# An antibody against a bacterial VOC domain-containing protein

The binder, an antibody Fv, covers a patch of β-strands and adjoining loops on a bacterial VOC domain-containing protein. This surface mixes hydrophobic side chains with polar amides and accessible backbone.

Target sequence: MKFTLVGMAVAAESPAASAAWFAEHFGFVVGVDLGWYVNTQHAEHPNLSLDFVQRDHASWPAVTRGRTVAGTLLAFLVADVDAEFARLSAAGLEVVLPPVTEPWGQRRFQLAGPDGLLVEVLQAVAPDPQWLAENGLGA

Starting binder: VH: QVQLVQSGAEVKKPGASVKVSCKAFGYPFMLYYIHWVRQAPGQGLEWVGWIDTNDGATNYAQKFQGRVTMTRDTSISTAYMELSRLRSDDTAVYYCARSQRLFLGFHFLDYWGQGTMVTVSS VL: DIQMTQSPSSVSASVGDRVTIACRASQSTSIWVNWYQQRPGKAPQLLIYAANRLQSGVPSRFSGSGSGTDFTLTINSLQPEDFATYYCQQGVSLPLTFGGGTKLEIK

Backbone model:
Amino acid sequence: MKFTLVGMAVAAESPAASAAWFAEHFGFVVGVDLGWYVNTQHAEHPNLSLDFVQRDHASWPAVTRGRTVAGTLLAFLVADVDAEFARLSAAGLEVVLPPVTEPWGQRRFQLAGPDGLLVEVLQAVAPDPQWLAENGLGA
Amino acid sequence: QVQLVQSGAEVKKPGASVKVSCKAFGYPFMLYYIHWVRQAPGQGLEWVGWIDTNDGATNYAQKFQGRVTMTRDTSISTAYMELSRLRSDDTAVYYCARSQRLFLGFHFLDYWGQGTMVTVSS
Amino acid sequence: DIQMTQSPSSVSASVGDRVTIACRASQSTSIWVNWYQQRPGKAPQLLIYAANRLQSGVPSRFSGSGSGTDFTLTINSLQPEDFATYYCQQGVSLPLTFGGGTKLEIK
Repeated sequence: MKFTLVGMAVAAESPAASAAWFAEHFGFVVGVDLGWYVNTQHAEHPNLSLDFVQRDHASWPAVTRGRTVAGTLLAFLVADVDAEFARLSAAGLEVVLPPVTEPWGQRRFQLAGPDGLLVEVLQAVAPDPQWLAENGLGA
Repeated sequence: QVQLVQSGAEVKKPGASVKVSCKAFGYPFMLYYIHWVRQAPGQGLEWVGWIDTNDGATNYAQKFQGRVTMTRDTSISTAYMELSRLRSDDTAVYYCARSQRLFLGFHFLDYWGQGTMVTVSS
Repeated sequence: DIQMTQSPSSVSASVGDRVTIACRASQSTSIWVNWYQQRPGKAPQLLIYAANRLQSGVPSRFSGSGSGTDFTLTINSLQPEDFATYYCQQGVSLPLTFGGGTKLEIK
């Protein structure tokens, strides 16, 4: 499959509010606003689109209307996860997993995003040698 | 502030070529198509074509196919339109304008350059 | 190609009047019709996108409506700065096409 744009449509109670949240805190640029639909893009990732669609809008199949976001995590790999945590927690964002270093080689935290969307910020770090050995990866 | 600034007016003879520039300011250049639209004196608006600033892909209106070339230089956020084998009926103001690259594939031209007058006369 | 037929070609009106401009597409455009204002000697400016959404900074006296093939731009309580030429444009199919324009003149 060849494509020129990849993206996600996220169910939102308020598409404008959700888009503003990502624009304010994650550097997205708000694009077209139709009320029921708001597009966002990111200057550093021009082939990525993050769109917000009012959860009751008729463009959703009837079986899916009115639902919040579930079972979905949006992750951002960054150079300095602790600097991002300091910035985002100072901005008052709701932390659901404080910064933790995982044995598989990530330092990460998680935020409550709009409408049930879980947002993770993470940094690659050296994995725990004992964890690697226990999982057959130290060779 | 979003701004598109075009090169100055050109006077050309029939058979010559013209290259118009459009420099973008105040927004992420790679997120937008650049369109070219012309307006002959006292006439309406006519779409010439567009360029995808991300990969350089182009689409031209059929009447300009084979005579127009659109390019861009992402390092200086600038788009170009070159029109060759000029005729007197190519005399027009040439505008650049942007539209966002969207999943829906729809185009609205939210910011325009100031226009470049191209006069083709013998 | 989708042809855009705009009417009337010109209209004379007074400050304070309500003016309506029509635009018809030769085939369905869903809601993907935009409206532009062009003052004499100036570049066009976006007024309305996607049939009825006001561009930032556009006064609320401008409104748009329609879907499919029939679209309308309405100016309520005409002001002196509104005397200009207005264009509709379909944004769904390449080549992009414009209506022939409506020149709004002071009476």

Nothing here has been assayed: all structures and effects on binding are computed. Binder residues are marked HC (heavy chain) or LC (light chain), and unmarked residues belong to the target. Numbering runs sequentially along each chain and follows no antibody scheme. Each mutant is built on and compared with the reference, the best design so far, initially the starting binder.

## Mutant 1

Q: LC R53, in CDR-L2, forms a salt bridge with D33, hydrogen-bonds to its backbone and rests against L34. Is LC R53V likely to gain or lose affinity?

A: Likely neither; predicted affinity holds, and the reference stays. Valine only grazes D33 and L34, which suggests that the salt bridge contributes little overall.

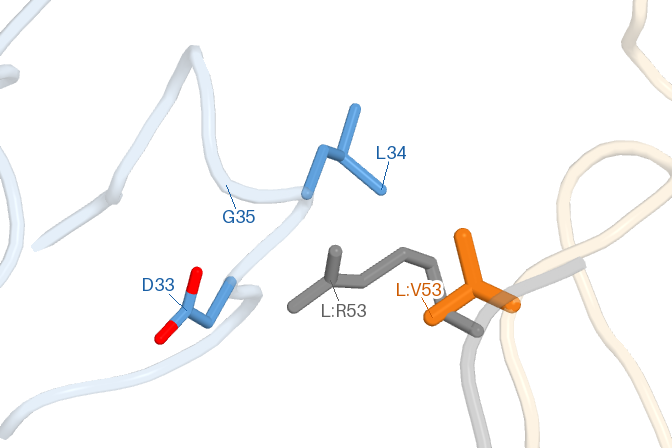
LC R53V beside D33, L34 and G35, with the old side chain gray, the new one orange and target residues blue. The close-ups each come from a single predicted structure, whose polar contacts are dashed; only those that persist from model to model count as bonds in the text.

## Mutant 2

Q: HC L31, in CDR-H1, lies against Q41 and P46, while HC N54, in CDR-H2, hydrogen-bonds to N47. With HC L31Q and HC N54D, would predicted binding get stronger?

A: No, it is predicted to weaken, and both changes are dropped. The modelled complex is too uncertain to supply new contacts. Poorer hydrophobic packing or the added negative charge could be responsible.

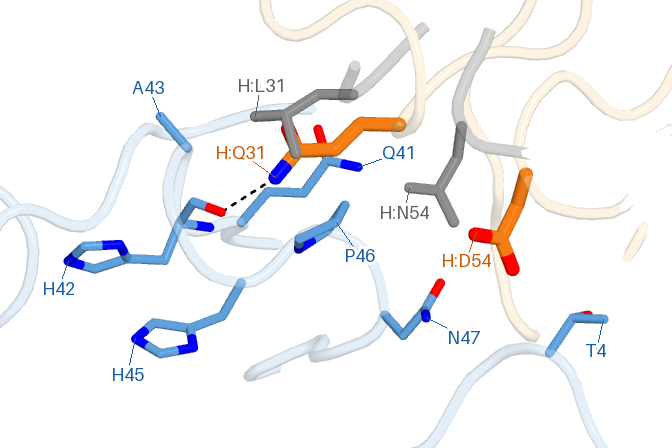
HC L31Q and HC N54D near Q41, P46 and N47.

## Mutant 3

Q: HC R101, in CDR-H3, hydrogen-bonds to N47 and the P46 backbone, and its own backbone bonds to Q41. LC R53 contacts D33 and L34. Which is expected to bind more tightly, the reference or HC R101L with LC R53K?

A: The reference is, so it stays. The mutant cannot be placed reliably. Since LC position 53 tolerates valine, suspicion falls on HC R101L, whose side chain cannot hydrogen-bond, but this pair does not isolate it.

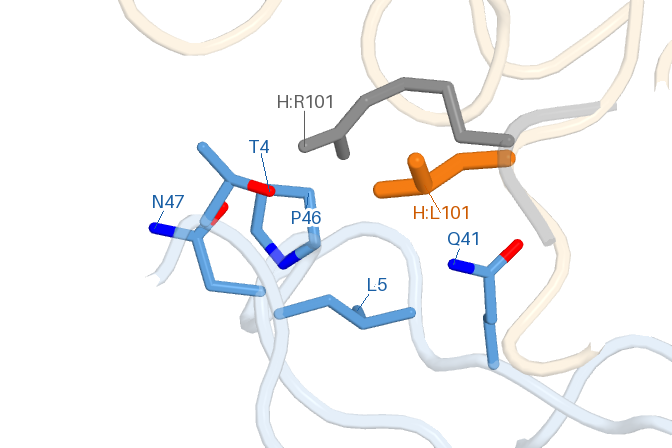
HC R101L near Q41, P46 and N47.

## Mutant 4

Q: LC A50, in CDR-L2, just brushes L34. Assess whether LC A50W is likely to gain or lose affinity.

A: It is likely to lose affinity, so alanine remains. No dependable binding geometry emerges, though the large indole may crowd the loop around L34.

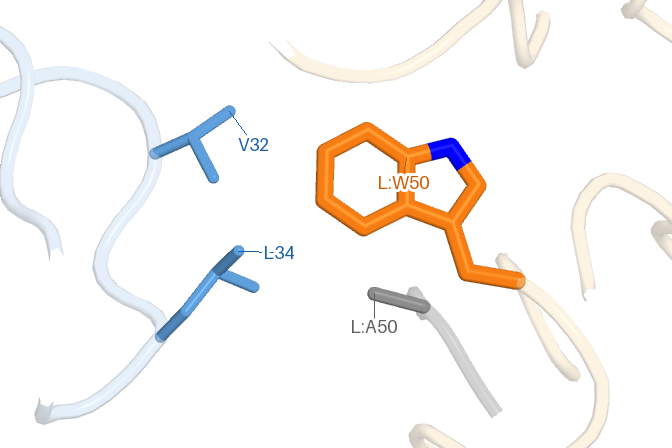
LC A50W beside V32 and L34.

## Mutant 5

Q: HC F103, in CDR-H3, sits against L5, V6, G7 and S49. If the binder carried HC F103L, would modelled binding strengthen?

A: Yes, it is predicted to strengthen, and this mutant becomes the reference. Leucine keeps L5, G7 and S49 but leaves V6. Packing also disappears between HC Q100 and G31, and between LC Y49 and V32. These losses do not explain the gain; perhaps a smaller aliphatic group fits the strand surface more easily.

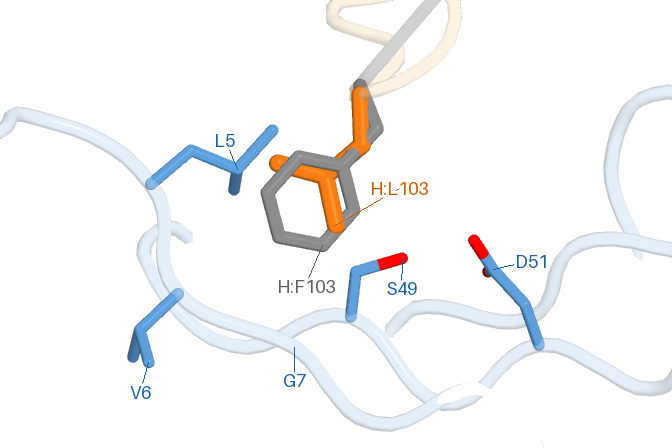
HC F103L beside L5, V6, G7 and S49.

## Mutant 6

Q: HC L31 contacts Q41 and P46, and HC D55, in CDR-H2, scarcely reaches T4. Compare HC L31K plus HC D55P with the reference: which is predicted to bind more tightly?

A: The reference is, by a wide margin, and it is kept. The mutant's placement is unresolved. Lysine may put charge where hydrophobic packing is preferred, or proline may distort CDR-H2.

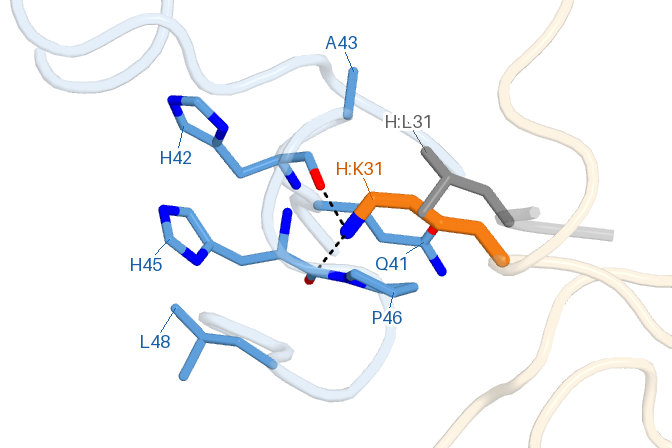
HC L31K near Q41, A43 and P46.

## Mutant 7

Q: HC Q100, in CDR-H3, leans on Q41 and hydrogen-bonds to N39, Q41 and the V32 backbone. Is HC Q100R likely to gain or lose affinity?

A: It is likely to gain affinity, and the change is carried forward. Arginine keeps the bonds to N39 and Q41, shifts its packing to V32 and bonds to the backbone of V29 in place of V32. HC L31 also gains contact with V29. Arginine's length and hydrogen-bond donors probably help it bridge the neighbouring strands.

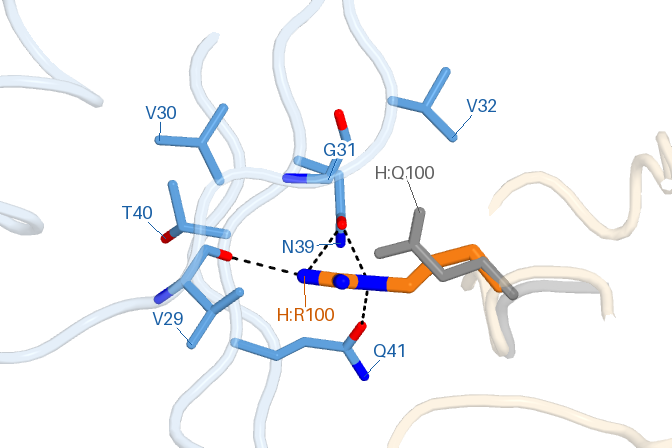
HC Q100R among V29, V32, N39 and Q41.

## Mutant 8

Q: HC R100 bonds to V29, N39 and Q41 and touches V32, while HC L103 covers L5, G7 and S49. Would HC R100L with HC L103Y strengthen predicted binding?

A: No, it is predicted to weaken sharply, and neither change is kept. HC L100 rests on G31 and Q41 without hydrogen bonds, and HC Y103 meets G7 and D51. HC L31 leaves V29, while HC N54 and LC Y49 lose their bonds to N47 and D33, respectively. Removing arginine's polar network is a plausible cause, although tyrosine may contribute.

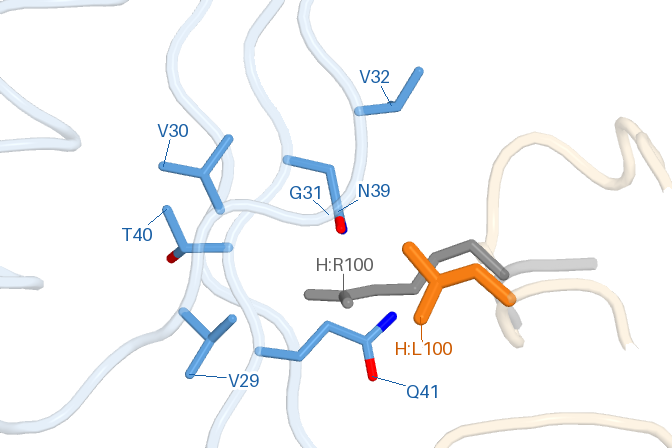
HC R100L near V29, G31, N39 and Q41.

## Mutant 9

Q: HC M30, in CDR-H1, rests on P46. Which is expected to bind more tightly, HC M30L or the reference?

A: Neither; they look equivalent in the prediction, so methionine stays. Leucine also touches P46, and HC N54 gains contact with that proline. Either hydrophobic side chain seems adequate here.

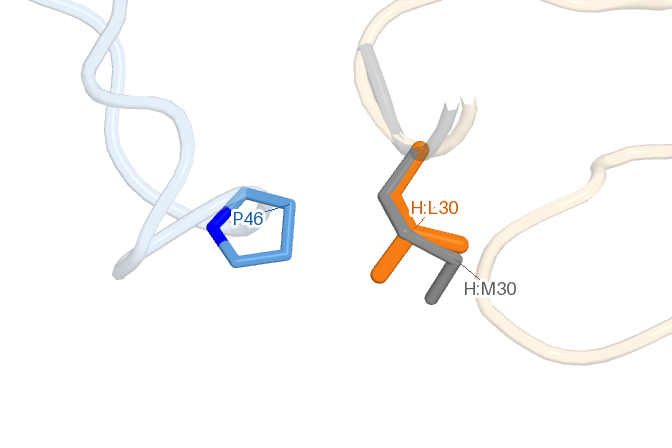
HC M30L beside P46.

## Mutant 10

Q: HC L102, in CDR-H3, lies against V32 and N39, whereas LC V92, in CDR-L3, has no persistent target contact. Assess whether HC L102T with LC V92Q is likely to gain or lose affinity.

A: The pair is likely to gain affinity, and both changes enter the reference. Threonine keeps V32 and N39, and LC Q92 still makes no lasting contact. HC R100 adds a bond to the V30 backbone and packing against G31, LC R53 settles against D33, and HC L103 leaves S49. The smaller threonine may let CDR-H3 seat better, but neither change can be credited alone.

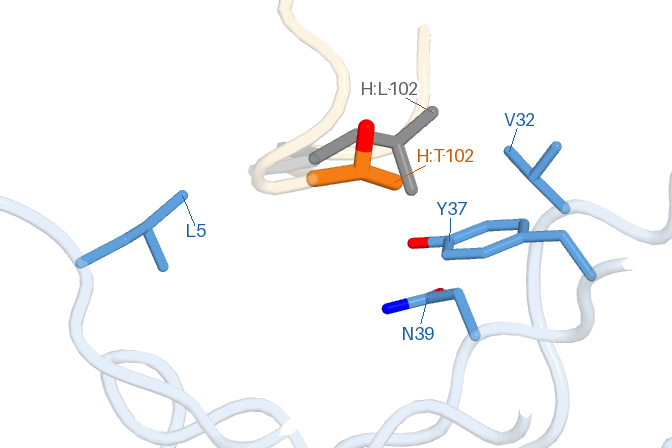
HC L102T near V32, Y37 and N39.

## Mutant 11

Q: HC R100 now bonds to N39, Q41 and the backbones of V29 and V30, and lies over G31 and V32. If the binder carried HC R100W, would modelled binding get stronger?

A: No, it is predicted to become far weaker, so arginine stays. Tryptophan packs against all these residues and still bonds to N39 and Q41, but loses the backbone bonds. HC L31 gains H42, while HC R101 loses its bond to Q41, HC T102 leaves N39 and LC Y49 leaves L34. Broader packing apparently cannot repay the missing backbone bonds and disturbed neighbours.

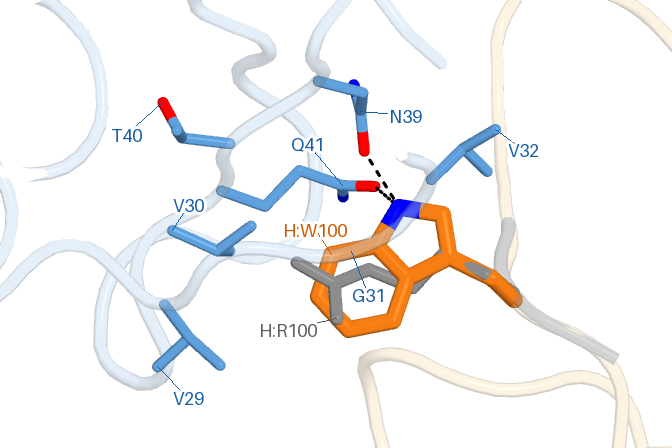
HC R100W among V29, V30, N39 and Q41.

## Mutant 12

Q: HC L31 touches V29, Q41, A43 and P46, and HC R101 bonds to Q41, P46 and N47. Compare HC L31I plus HC R101S with the reference: which has the tighter predicted binding?

A: The prediction strongly favors the reference, which stands. Isoleucine keeps its neighbours except A43. Serine bonds to Q41 but misses P46 and N47, and HC N54 trades its N47 bond for contact with P46. Serine is probably too short to secure this loop, though isoleucine's shape may also matter.

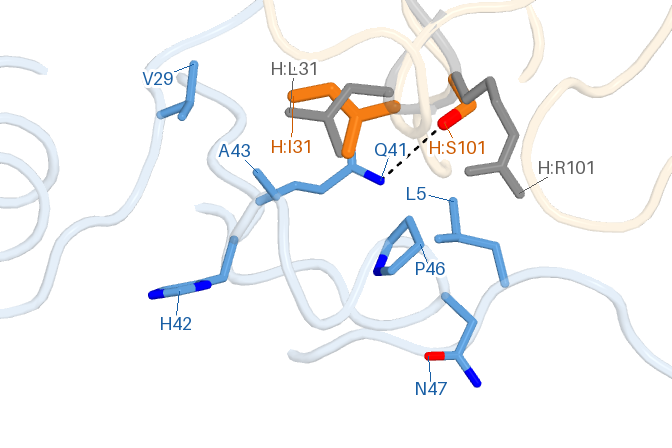
HC L31I and HC R101S near Q41, A43, P46 and N47.

## Mutant 13

Q: HC R100 links the V29–V32 stretch to N39 and Q41. Is HC R100L, on its own, likely to gain or lose affinity?

A: It is likely to lose a great deal, and is discarded. Leucine touches G31 and Q41 but forms no hydrogen bonds. HC L31 leaves V29 and HC T102 leaves V32 and N39, although HC R101 gains a bond to the T4 backbone. This isolated change supports the inference that arginine's bonds anchor the loop, and it could account for much of the loss in mutant 8.

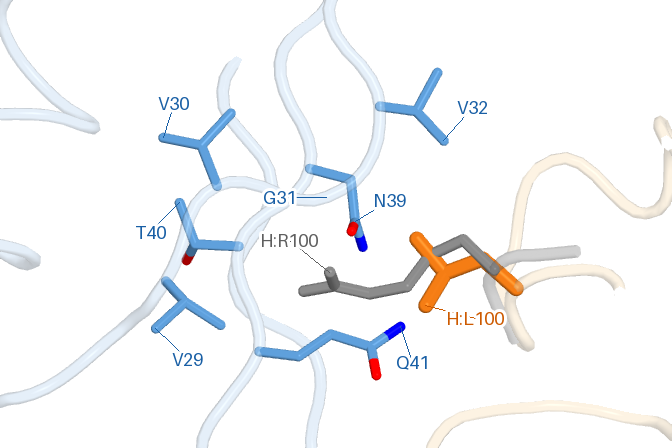
HC R100L beside V29, V30, G31 and Q41.

## Mutant 14

Q: HC R101 hydrogen-bonds with Q41, N47 and the P46 backbone. Would HC R101I make predicted binding stronger?

A: No, it is expected to weaken, and the reference is retained. Isoleucine only skims L5, N39 and Q41. New packing of HC P28 against V29 and HC N54 against P46 apparently fails to offset the lost hydrogen bonds.

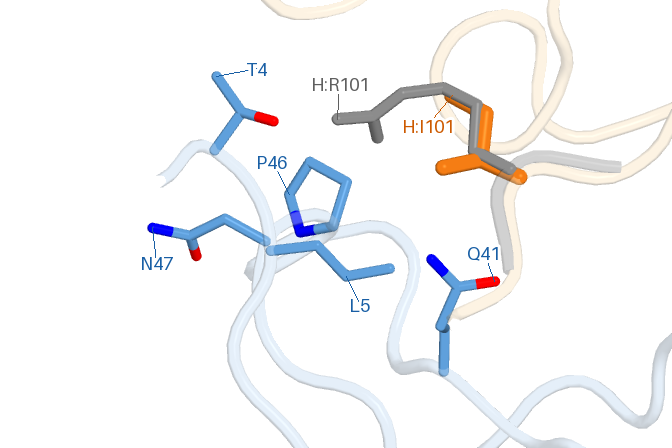
HC R101I near L5, Q41, P46 and N47.

## The resulting design

Mutant 10 is the best overall, with predicted binding far stronger than that of the start. It carries HC Q100R, HC L102T, HC F103L and LC V92Q.

Final binder: VH: QVQLVQSGAEVKKPGASVKVSCKAFGYPFMLYYIHWVRQAPGQGLEWVGWIDTNDGATNYAQKFQGRVTMTRDTSISTAYMELSRLRSDDTAVYYCARSRRTLLGFHFLDYWGQGTMVTVSS VL: DIQMTQSPSSVSASVGDRVTIACRASQSTSIWVNWYQQRPGKAPQLLIYAANRLQSGVPSRFSGSGSGTDFTLTINSLQPEDFATYYCQQGQSLPLTFGGGTKLEIK

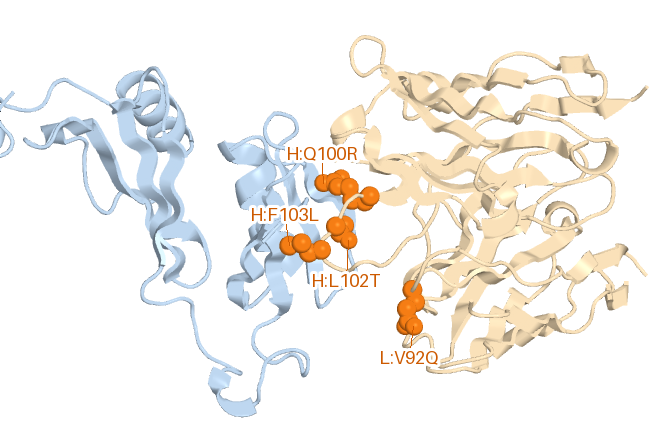
The final complex, with the target pale blue, the binder pale orange and side chains that differ from the start as orange spheres.

## What this target wants from a binder

The predictions favor an interface led by long hydrogen-bond donors in CDR-H3. Arginine at HC 100 joins the V29 and V30 backbones to N39 and Q41, while arginine at HC 101 engages Q41 and the P46–N47 loop.

Around them, modestly sized side chains are favored: leucine over phenylalanine at HC 103, against L5 and G7, and threonine at HC 102, against V32 and N39, though threonine is tested only alongside LC Q92. Hydrophobic HC L31 and polar HC N54 seem worth keeping, on evidence from paired changes alone. HC 30 accepts methionine or leucine, and LC 53 appears not to need its salt bridge.

The predictions argue against leucine or tryptophan at HC 100, shorter or hydrophobic replacements at HC 101, and tryptophan's bulk at LC 50. On this surface, they favor well-placed hydrogen bonds from CDR-H3 over extra packing.